The binder covered a surface of an ASCH domain-containing protein from Streptomyces made up of an exposed β-strand, the loop and helices flanking it, and a neighbouring patch contributed by the N-terminal part of the chain. All structures and binding outcomes described here came from computation, not from experiment.

Target sequence: MTTLKRALLLSVHPQYAEAILLGTKTVEIRRQRVAVEPGIPLILYGTSPTKALLGAARIATVEVGHPDAIWELHHEHVGVDRVVFDRYVQAAPEVTALGIEEPITFAEPIPLARIRRALEFRPPQSYQYVSDSFVRDLVLRYPVAKELTKLMTESR

Starting design, a 94-residue minibinder: NEVKITNLKIEVVITDDRVTVFLSMLLGDNELGFQFSEKFSESKTRKETIIKLFSDAYNEVAEVIRKMVKDPKEAQRLIDQVGKALKKVLKSLL

Predicted complex (target, then binder):
């Protein structure tokens, strides 16, 4: 049995985090390369005004391409209209499309104010990698996140 | 036009019950951030725990650099740069 060594923690506007967790947004777009393989756990931090960990999921696919090609393939799943998409990607020659599966909504949000002191957590501006030990400590302290442990474990 | 690491920052916070390493950098145009944490326990000394955490941090950052930097020689040079910085910080803690 092998435990995954890291997860990707994403800062996402609360409305998009909600859409991901409801399953209506299954593709997340980033302007930068994200060096992650399919199967890696994803933790969702909802930015202001929410400022909380809201849930988790799994990265299903990682696709890099031109914004127009990514829009053509995934527009029904990105959760924004073309105007918002174009504003976000600007003139970037490539974007990363993260396919998301297995959304898990925590029964309660875990507010930043609670996590910051207990775990020395600092939310990223965009994203960061977090260790499996951070995830273990998070789950130990906040049982609402316990299904995240399943996401951190590869099958035998 | 080689890929460069700039703004490499390593910060360590030690509390009564844990050690946390925050590591960030610009790898070319890409911002990378990492947070590594470990609880102190009775099964290991604090020194052993800190050393292991820095080893884990190095290995995880190295893996990400290898995925983002296509040329293995360039990737290794950048990994060595991070390793040197981590080693310097670790020595200052011990």
């Amino acid at each position: 049995m092998t435990t995954l060594k890291r997860a990707l923690l994403l800062s996402v506007h609360p409305q998009y985090a909600e859409a991901i967790l409801l399953g209506t947004k299954t593709v997340e777009i980033r302007r930068q390369r994200v060096a992650v393989e399919p199967g890696i756990p994803l933790i969702l931090y909802g930015t202001s005004p929410t400022k909380a960990l809201l849930g988790a999921a799994r990265i299903a696919t990682v696709e890099v391409g031109h914004p127009d090609a990514i829009w053509e393939l995934h527009h029904e799943h990105v959760g924004v209209d073309r105007v918002v998409f174009d504003r976000y990607v600007q003139a970037a020659p490539e974007v990363t499309a993260l396919g998301i599966e297995e959304p898990i909504t925590f029964a309660e949000p875990i507010p930043l104010a609670r996590i910051r002191r207990a775990l020395e957590f600092r939310p990223p501006q965009s994203y960061q990698y977090v260790s499996d030990s951070f995830v273990r400590d998070l789950v130990l302290r906040y049982p609402v996140a316990k299904e995240l442990t399943k996401l951190m474990t590869e099958s035998r | 036009n080689e890929v460069k690491i700039t703004n490499l920052k390593i910060e360590v916070v030690i509390t009564d019950d844990r050690v946390t390493v925050f590591l960030s950098m610009l790898l070319g145009d890409n911002e990378l951030g990492f947070q590594f944490s470990e609880k102190f326990s009775e099964s290991k000394t604090r020194k052993e725990t800190i050393i292991k955490l820095f080893s884990d941090a190095y290995n995880e950052v190295a893996e990400v650099i290898r995925k983002m930097v296509k040329d293995p020689k360039e990737a290794q040079r950048l990994i060595d740069q991070v390793g040197k910085a981590l080693k310097k910080v670790l020595k200052s803690l011990l």

In the starting model, the binder's third strand paired with the target strand through backbone hydrogen bonds to Y129 and S131. From the first and second strands, binder E11 formed a salt bridge with target R122, F22 lay against target E120 and R122, and R18 paired with target D137. The binder's first helix faced target R6, A35 and E37. Each variant was built on and compared with the working design, the best one up to that point.

G33Q with K39R, both in the third strand, was predicted to strengthen binding. G33 had offered only backbone pairing with target Y129. Glutamine kept this, packed against target P124 and Q128, and hydrogen-bonded to the backbone of Q125, while R39 lay against target D137 as the lysine had. Filling the space beside the glycine may have helped, although neither substitution was tested alone. Both entered the working design.

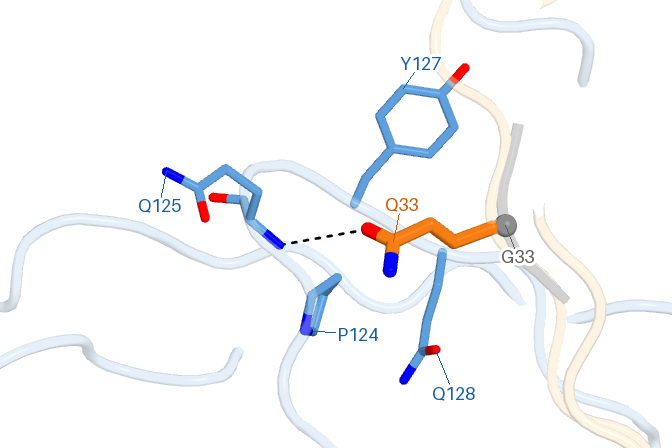
G33Q beside target P124, Q125, Y127 and Q128, with the old side chain in gray, the new one in orange and target residues in blue. Only one of the repeated predictions is pictured each time, with dashes for its possible hydrogen bonds; the text goes by what most predictions agree on, which may be fewer bonds.

E63K, in the first helix, outperformed the working design in silico and was retained. The glutamate had formed a salt bridge with target R6 but also sat near the like charge of target E37. Lysine gave up the bridge and put a positive charge near R6, and binder K67 gained contact with target V36. Relief of repulsion from E37 may have outweighed the cost, but the contacts did not clearly explain the gain.

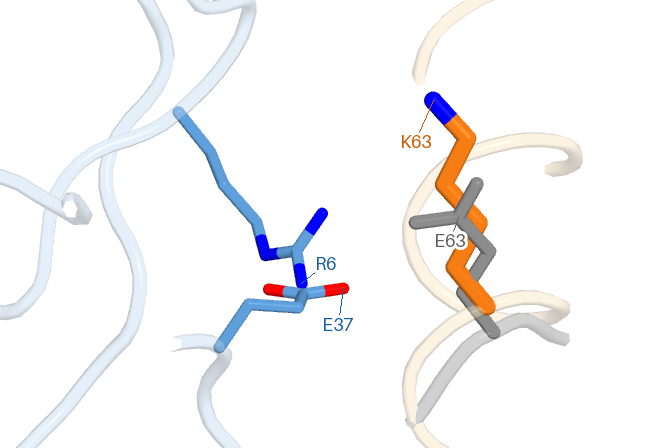
E63K with target R6 and E37.

E31P, in the third strand, left predicted binding essentially unchanged. The glutamate had only grazed target Y127, and proline rested against target Q32 instead, an exchange that appeared to matter little. It was not kept.

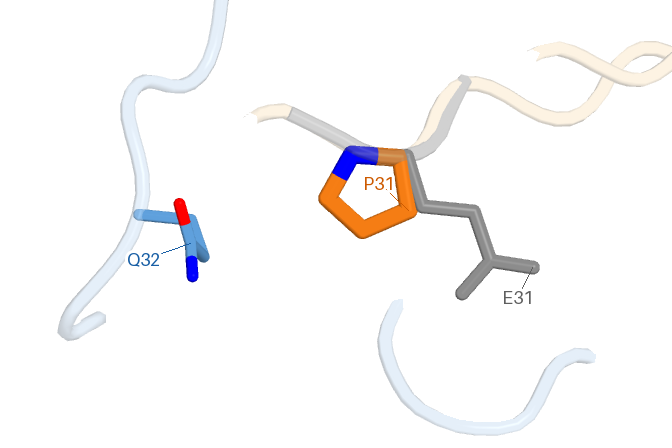
E31P with target Q32.

Combining D29E with Q35K was predicted to weaken binding greatly, and both were discarded. Binder position 29, in a loop, went from marginal contact with target Q32 to no persistent contact. Q35, in the third strand, had hydrogen-bonded to the backbone of target L119, E120 and R122. Lysine preserved the strand pairing and packed against target Q128 and F134, but kept only the L119 bond in that set. An amide can both donate and accept hydrogen bonds, whereas lysine only donates, making Q35K the likelier cause, though it was not isolated.

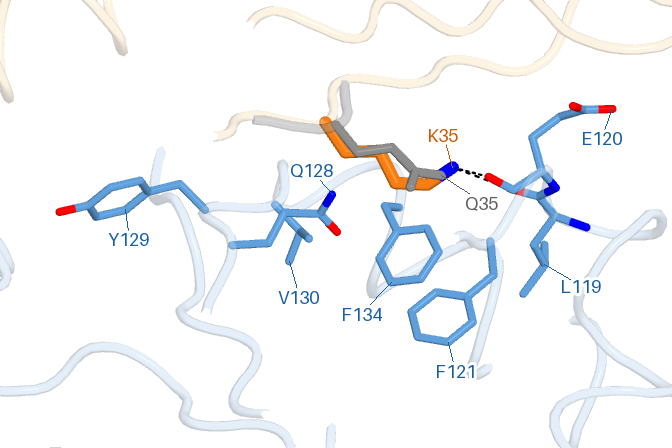
Q35K with target L119, E120, F121, Q128, Y129, V130 and F134.

The variant carrying E11Y and M68V also underperformed by a wide margin in silico and was dropped. Tyrosine in the first strand lost the salt bridge to target R122 and found no stable partner. In the helix, the shorter valine still touched target A35 but no longer reached target R33 as methionine had. Either loss could have contributed.

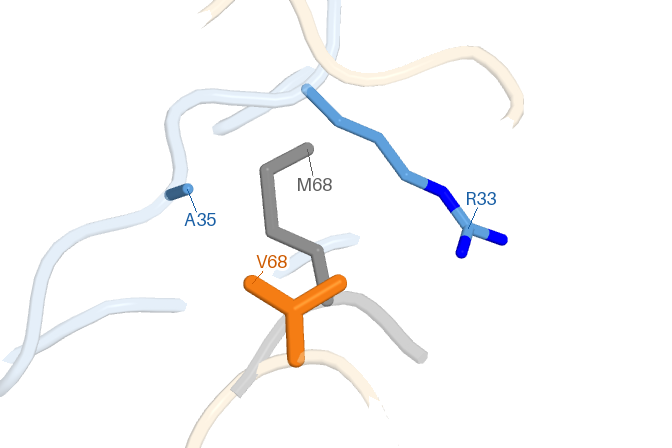
M68V with target R33 and A35.

Weaker binding was predicted for R18Q with E60V, which were not carried forward. Binder R18 had bridged to target D137 and hydrogen-bonded to the A118 backbone, whereas glutamine only brushed these residues. In the helix, E60 had packed against target K5 and R6 and formed a salt bridge with R6, while valine contacted target L4 instead. Both substitutions removed a complementary charge, so their effects could not be separated.

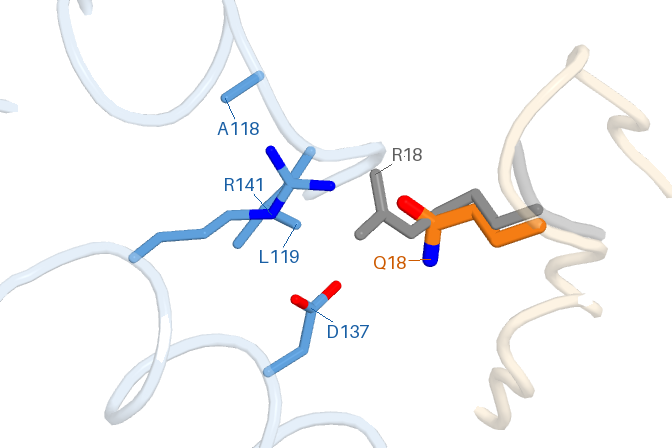
R18Q with target A118, L119, D137 and R141.

E60N alone underperformed in silico and was set aside. Asparagine still lay against target R6, but lost the salt bridge and the contact with K5. This suggested that the basic patch preferred the charge and reach of glutamate to a short, neutral amide.

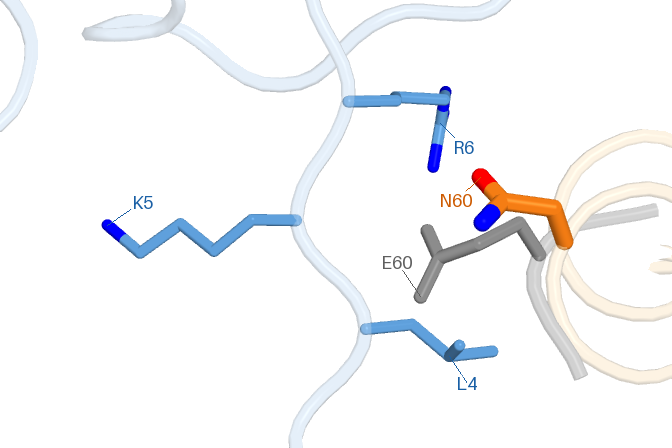
E60N with target L4, K5 and R6.

F22Y together with E31Q was predicted to weaken binding, and neither was kept. Phenylalanine had packed against target E120 and R122. Tyrosine retained the R122 contact and hydrogen-bonded to E120 and the F121 backbone, while binder Q31 made a backbone hydrogen bond with target Q32. Binder Q35, however, lost its bond to target L119. The new polar contacts may not have repaid that loss or the cost of stripping water from a hydroxyl.

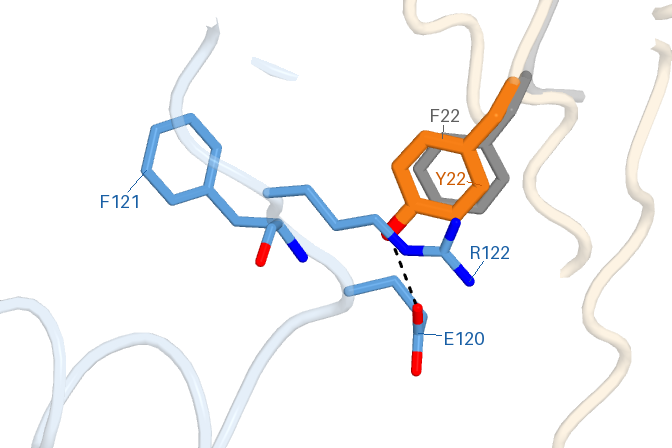
F22Y with target E120, F121 and R122.

K67L, in the helix, was predicted to strengthen binding and joined the working design. Like the lysine, leucine made a backbone hydrogen bond with target R33 and packed against V36 and E37, but it also contacted A35. A branched, nonpolar side chain probably suited the alanine and valine of this target loop better than a flexible, charged one.

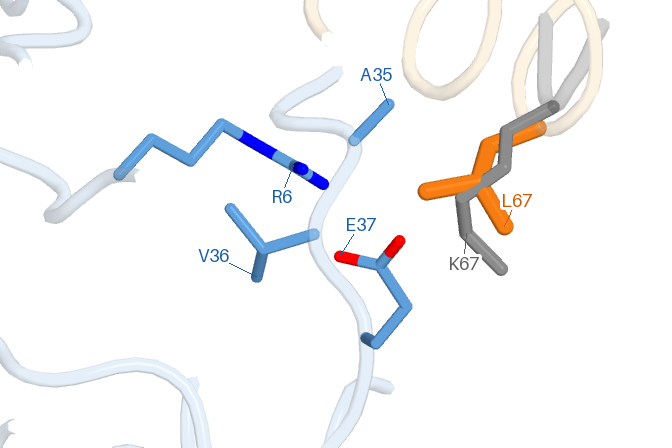
K67L with target R6, A35, V36 and E37.

S37E with K63E fell far short of the working design in silico and was rejected. Binder S37, in the third strand, had made backbone hydrogen bonds with target S131 and S133. The larger glutamate lost the S133 bond, packed against S133, F134 and D137, and brought its charge close to that of D137. Binder E63 regained its salt bridge to target R6, but this reversed an earlier favourable substitution. Repulsion from D137 plausibly added to the cost of that reversal.

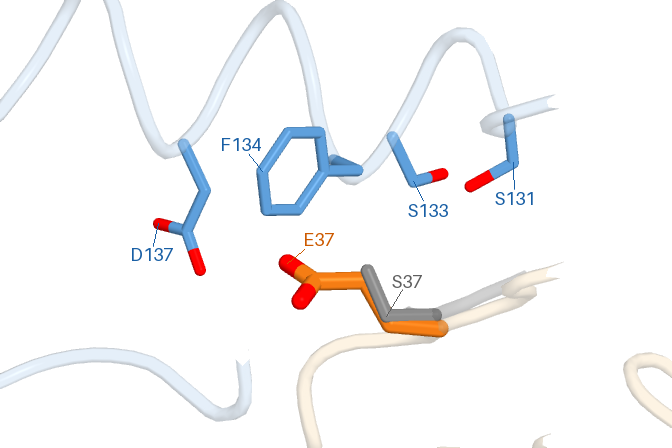
S37E with target S131, S133, F134 and D137.

R18K made no appreciable difference to predicted binding and was not adopted. Lysine reproduced the arginine's salt bridge with target D137, hydrogen bond to the A118 backbone and packing on L119, although it lay near the like charge of R141. Either long, basic side chain apparently served here.

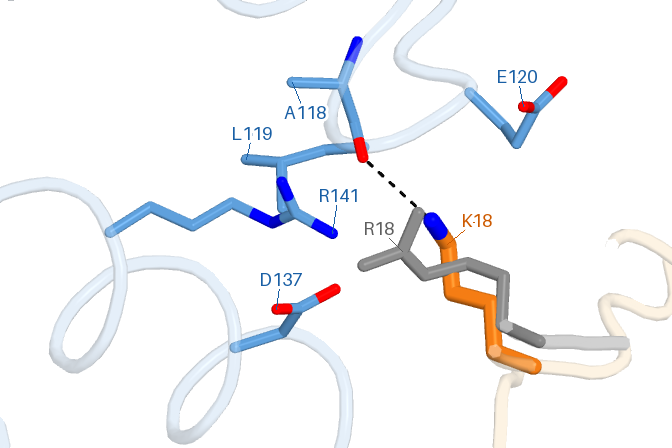
R18K with target A118, L119, E120, D137 and R141.

E11I was predicted to weaken binding, so the glutamate stayed. Isoleucine made only glancing contact with target R122 in place of the salt bridge. With no other substitution present, this supported a role for the charge pair, which tyrosine had also broken.

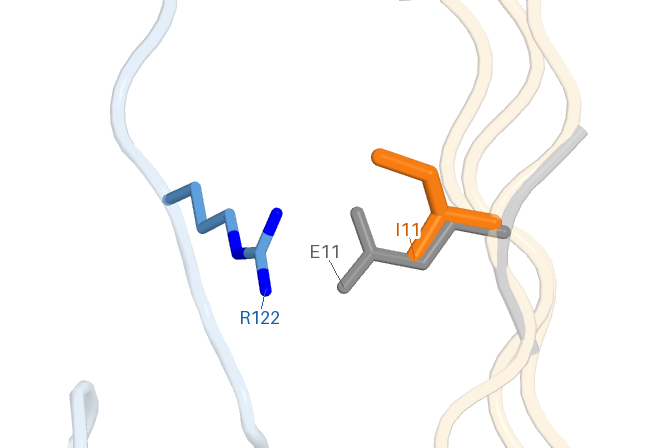
E11I with target R122.

E31I performed on a par with the working design in silico and was not retained. Glutamate had skimmed target Q125 and Y127, and isoleucine skimmed target Q32 and Y127, finding little surface to bury.

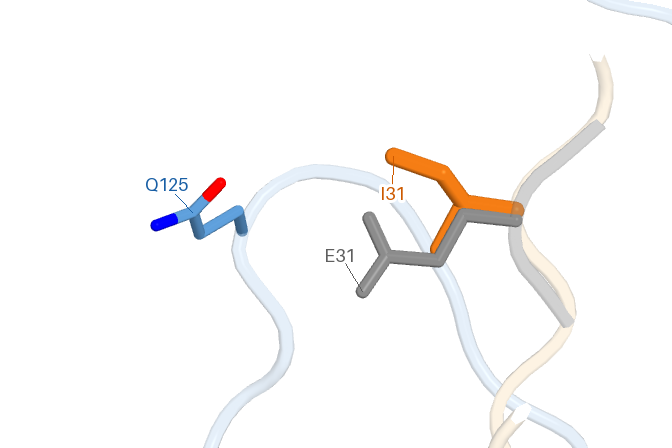
E31I with target Q125.

E31A was likewise neutral for predicted binding and was left out. Alanine kept only a faint contact with target Y127, suggesting that the rest of the glutamate side chain contributed little.

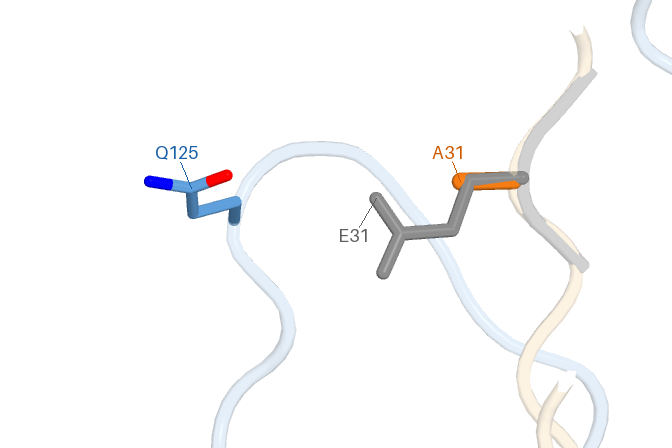
E31A with target Q125.

The helix substitutions E60N and K63S together underperformed in silico, and neither was taken up. Both new side chains hydrogen-bonded to target R6, and serine removed the positive charge beside it, but the salt bridge from binder E60 was gone. Neutral hydrogen bonds seemingly did not replace that pairing, in keeping with E60N alone.

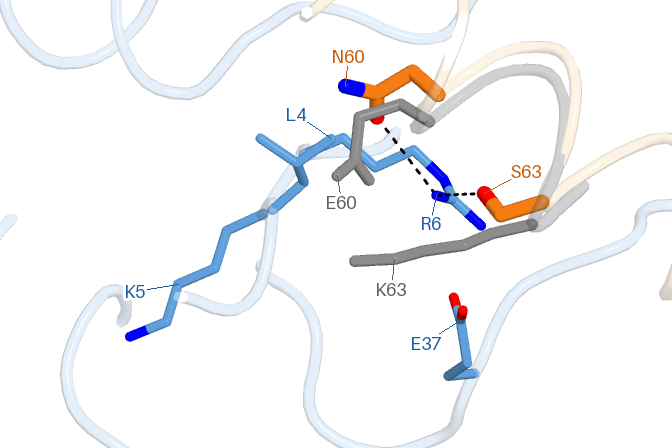
E60N and K63S with target L4, K5, R6 and E37.

For F22S, the prediction was weaker binding, and phenylalanine was kept. Serine made no lasting contact with the target, whereas the ring had covered E120 and R122. Loss of packing against these long side chains was the probable cause.

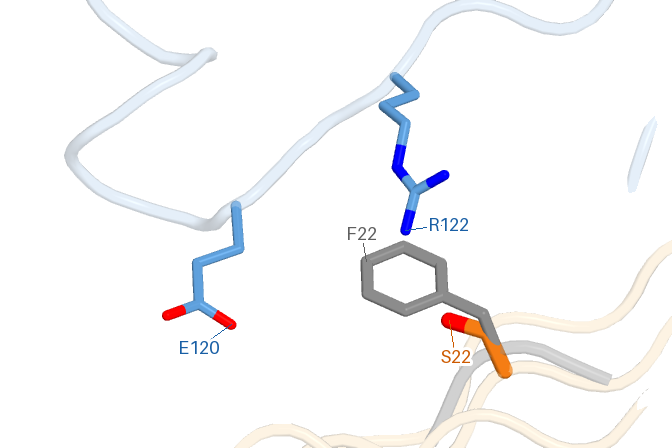
F22S with target E120 and R122.

E31K neither strengthened nor weakened predicted binding to any real extent, and the working design stood. Lysine, like glutamate, scarcely reached target Y127, so even a charge reversal appeared to be tolerated.

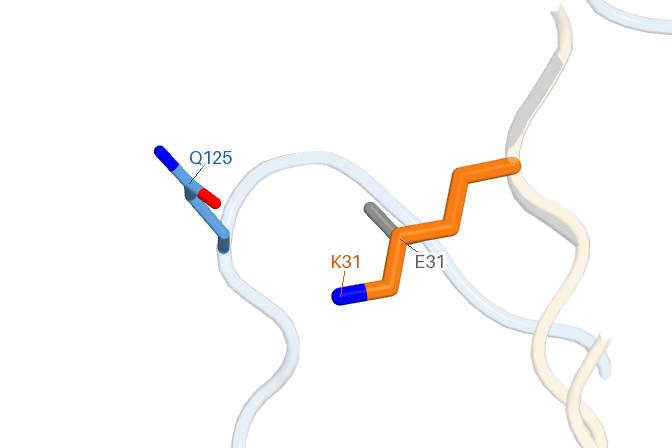
E31K with target Q125.

F22R with K63E was predicted to weaken binding and was not carried forward. Arginine formed a salt bridge with target E120 and hydrogen-bonded to its backbone, but packed against the like-charged R122. Binder E63 again paired with target R6. Repulsion from R122 may have offset the new bridge, although the reversal at position 63 could itself have accounted for the result.

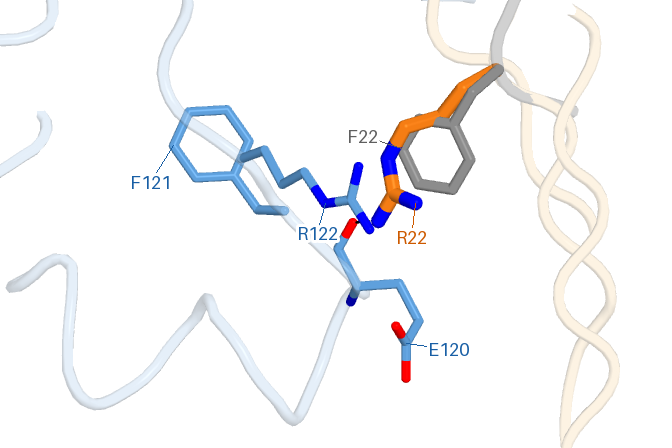
F22R with target E120, F121 and R122.

The best design overall carried G33Q, K39R, E63K and K67L. It far outperformed the starting design in silico, and its interface was predicted with confidence.

Final design: NEVKITNLKIEVVITDDRVTVFLSMLLGDNELQFQFSERFSESKTRKETIIKLFSDAYNEVAKVIRLMVKDPKEAQRLIDQVGKALKKVLKSLL

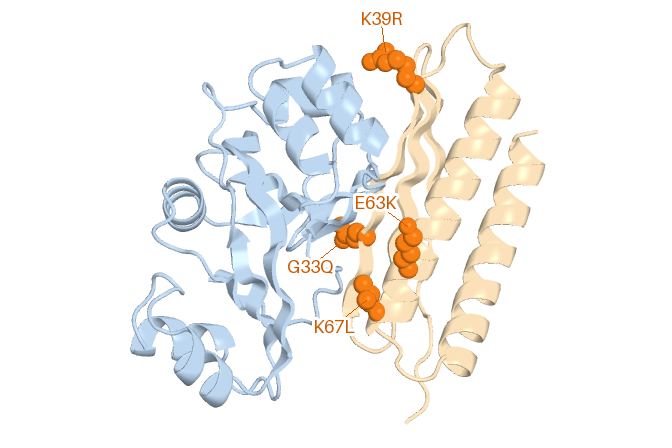
The final complex, with the target in pale blue, the binder in pale orange and side chains that differ from the start as orange spheres.

The predictions favoured a binder strand paired with target Y129 and S131, with glutamine at binder position 35 reaching the backbone of target L119, E120 and R122, and a small serine at 37. Glutamine at 33 and arginine at 39, which bridged to target D137 in the final model, were favoured as a pair. Around this strand, the preferred residues were glutamate at 11 for target R122, phenylalanine at 22 over target E120 and R122, and arginine or lysine at 18 for target D137. In the helix, they were glutamate at 60 for target R6, lysine rather than glutamate at 63, and leucine at 67 against target A35 and V36, with methionine retained at 68. Binder position 31 tolerated varied side chains.

The predictions argued against removing the acid at binder position 11 or 60 and against shrinking the ring at 22. On evidence from combined substitutions only, they also disfavoured lysine at 35, an acid at 37 near target D137, glutamine at 18, valine at 68, and tyrosine or arginine at 22. An added hydrogen bond or salt bridge was not in itself a sign of stronger predicted binding, particularly when it placed the side chain near a like charge on the target.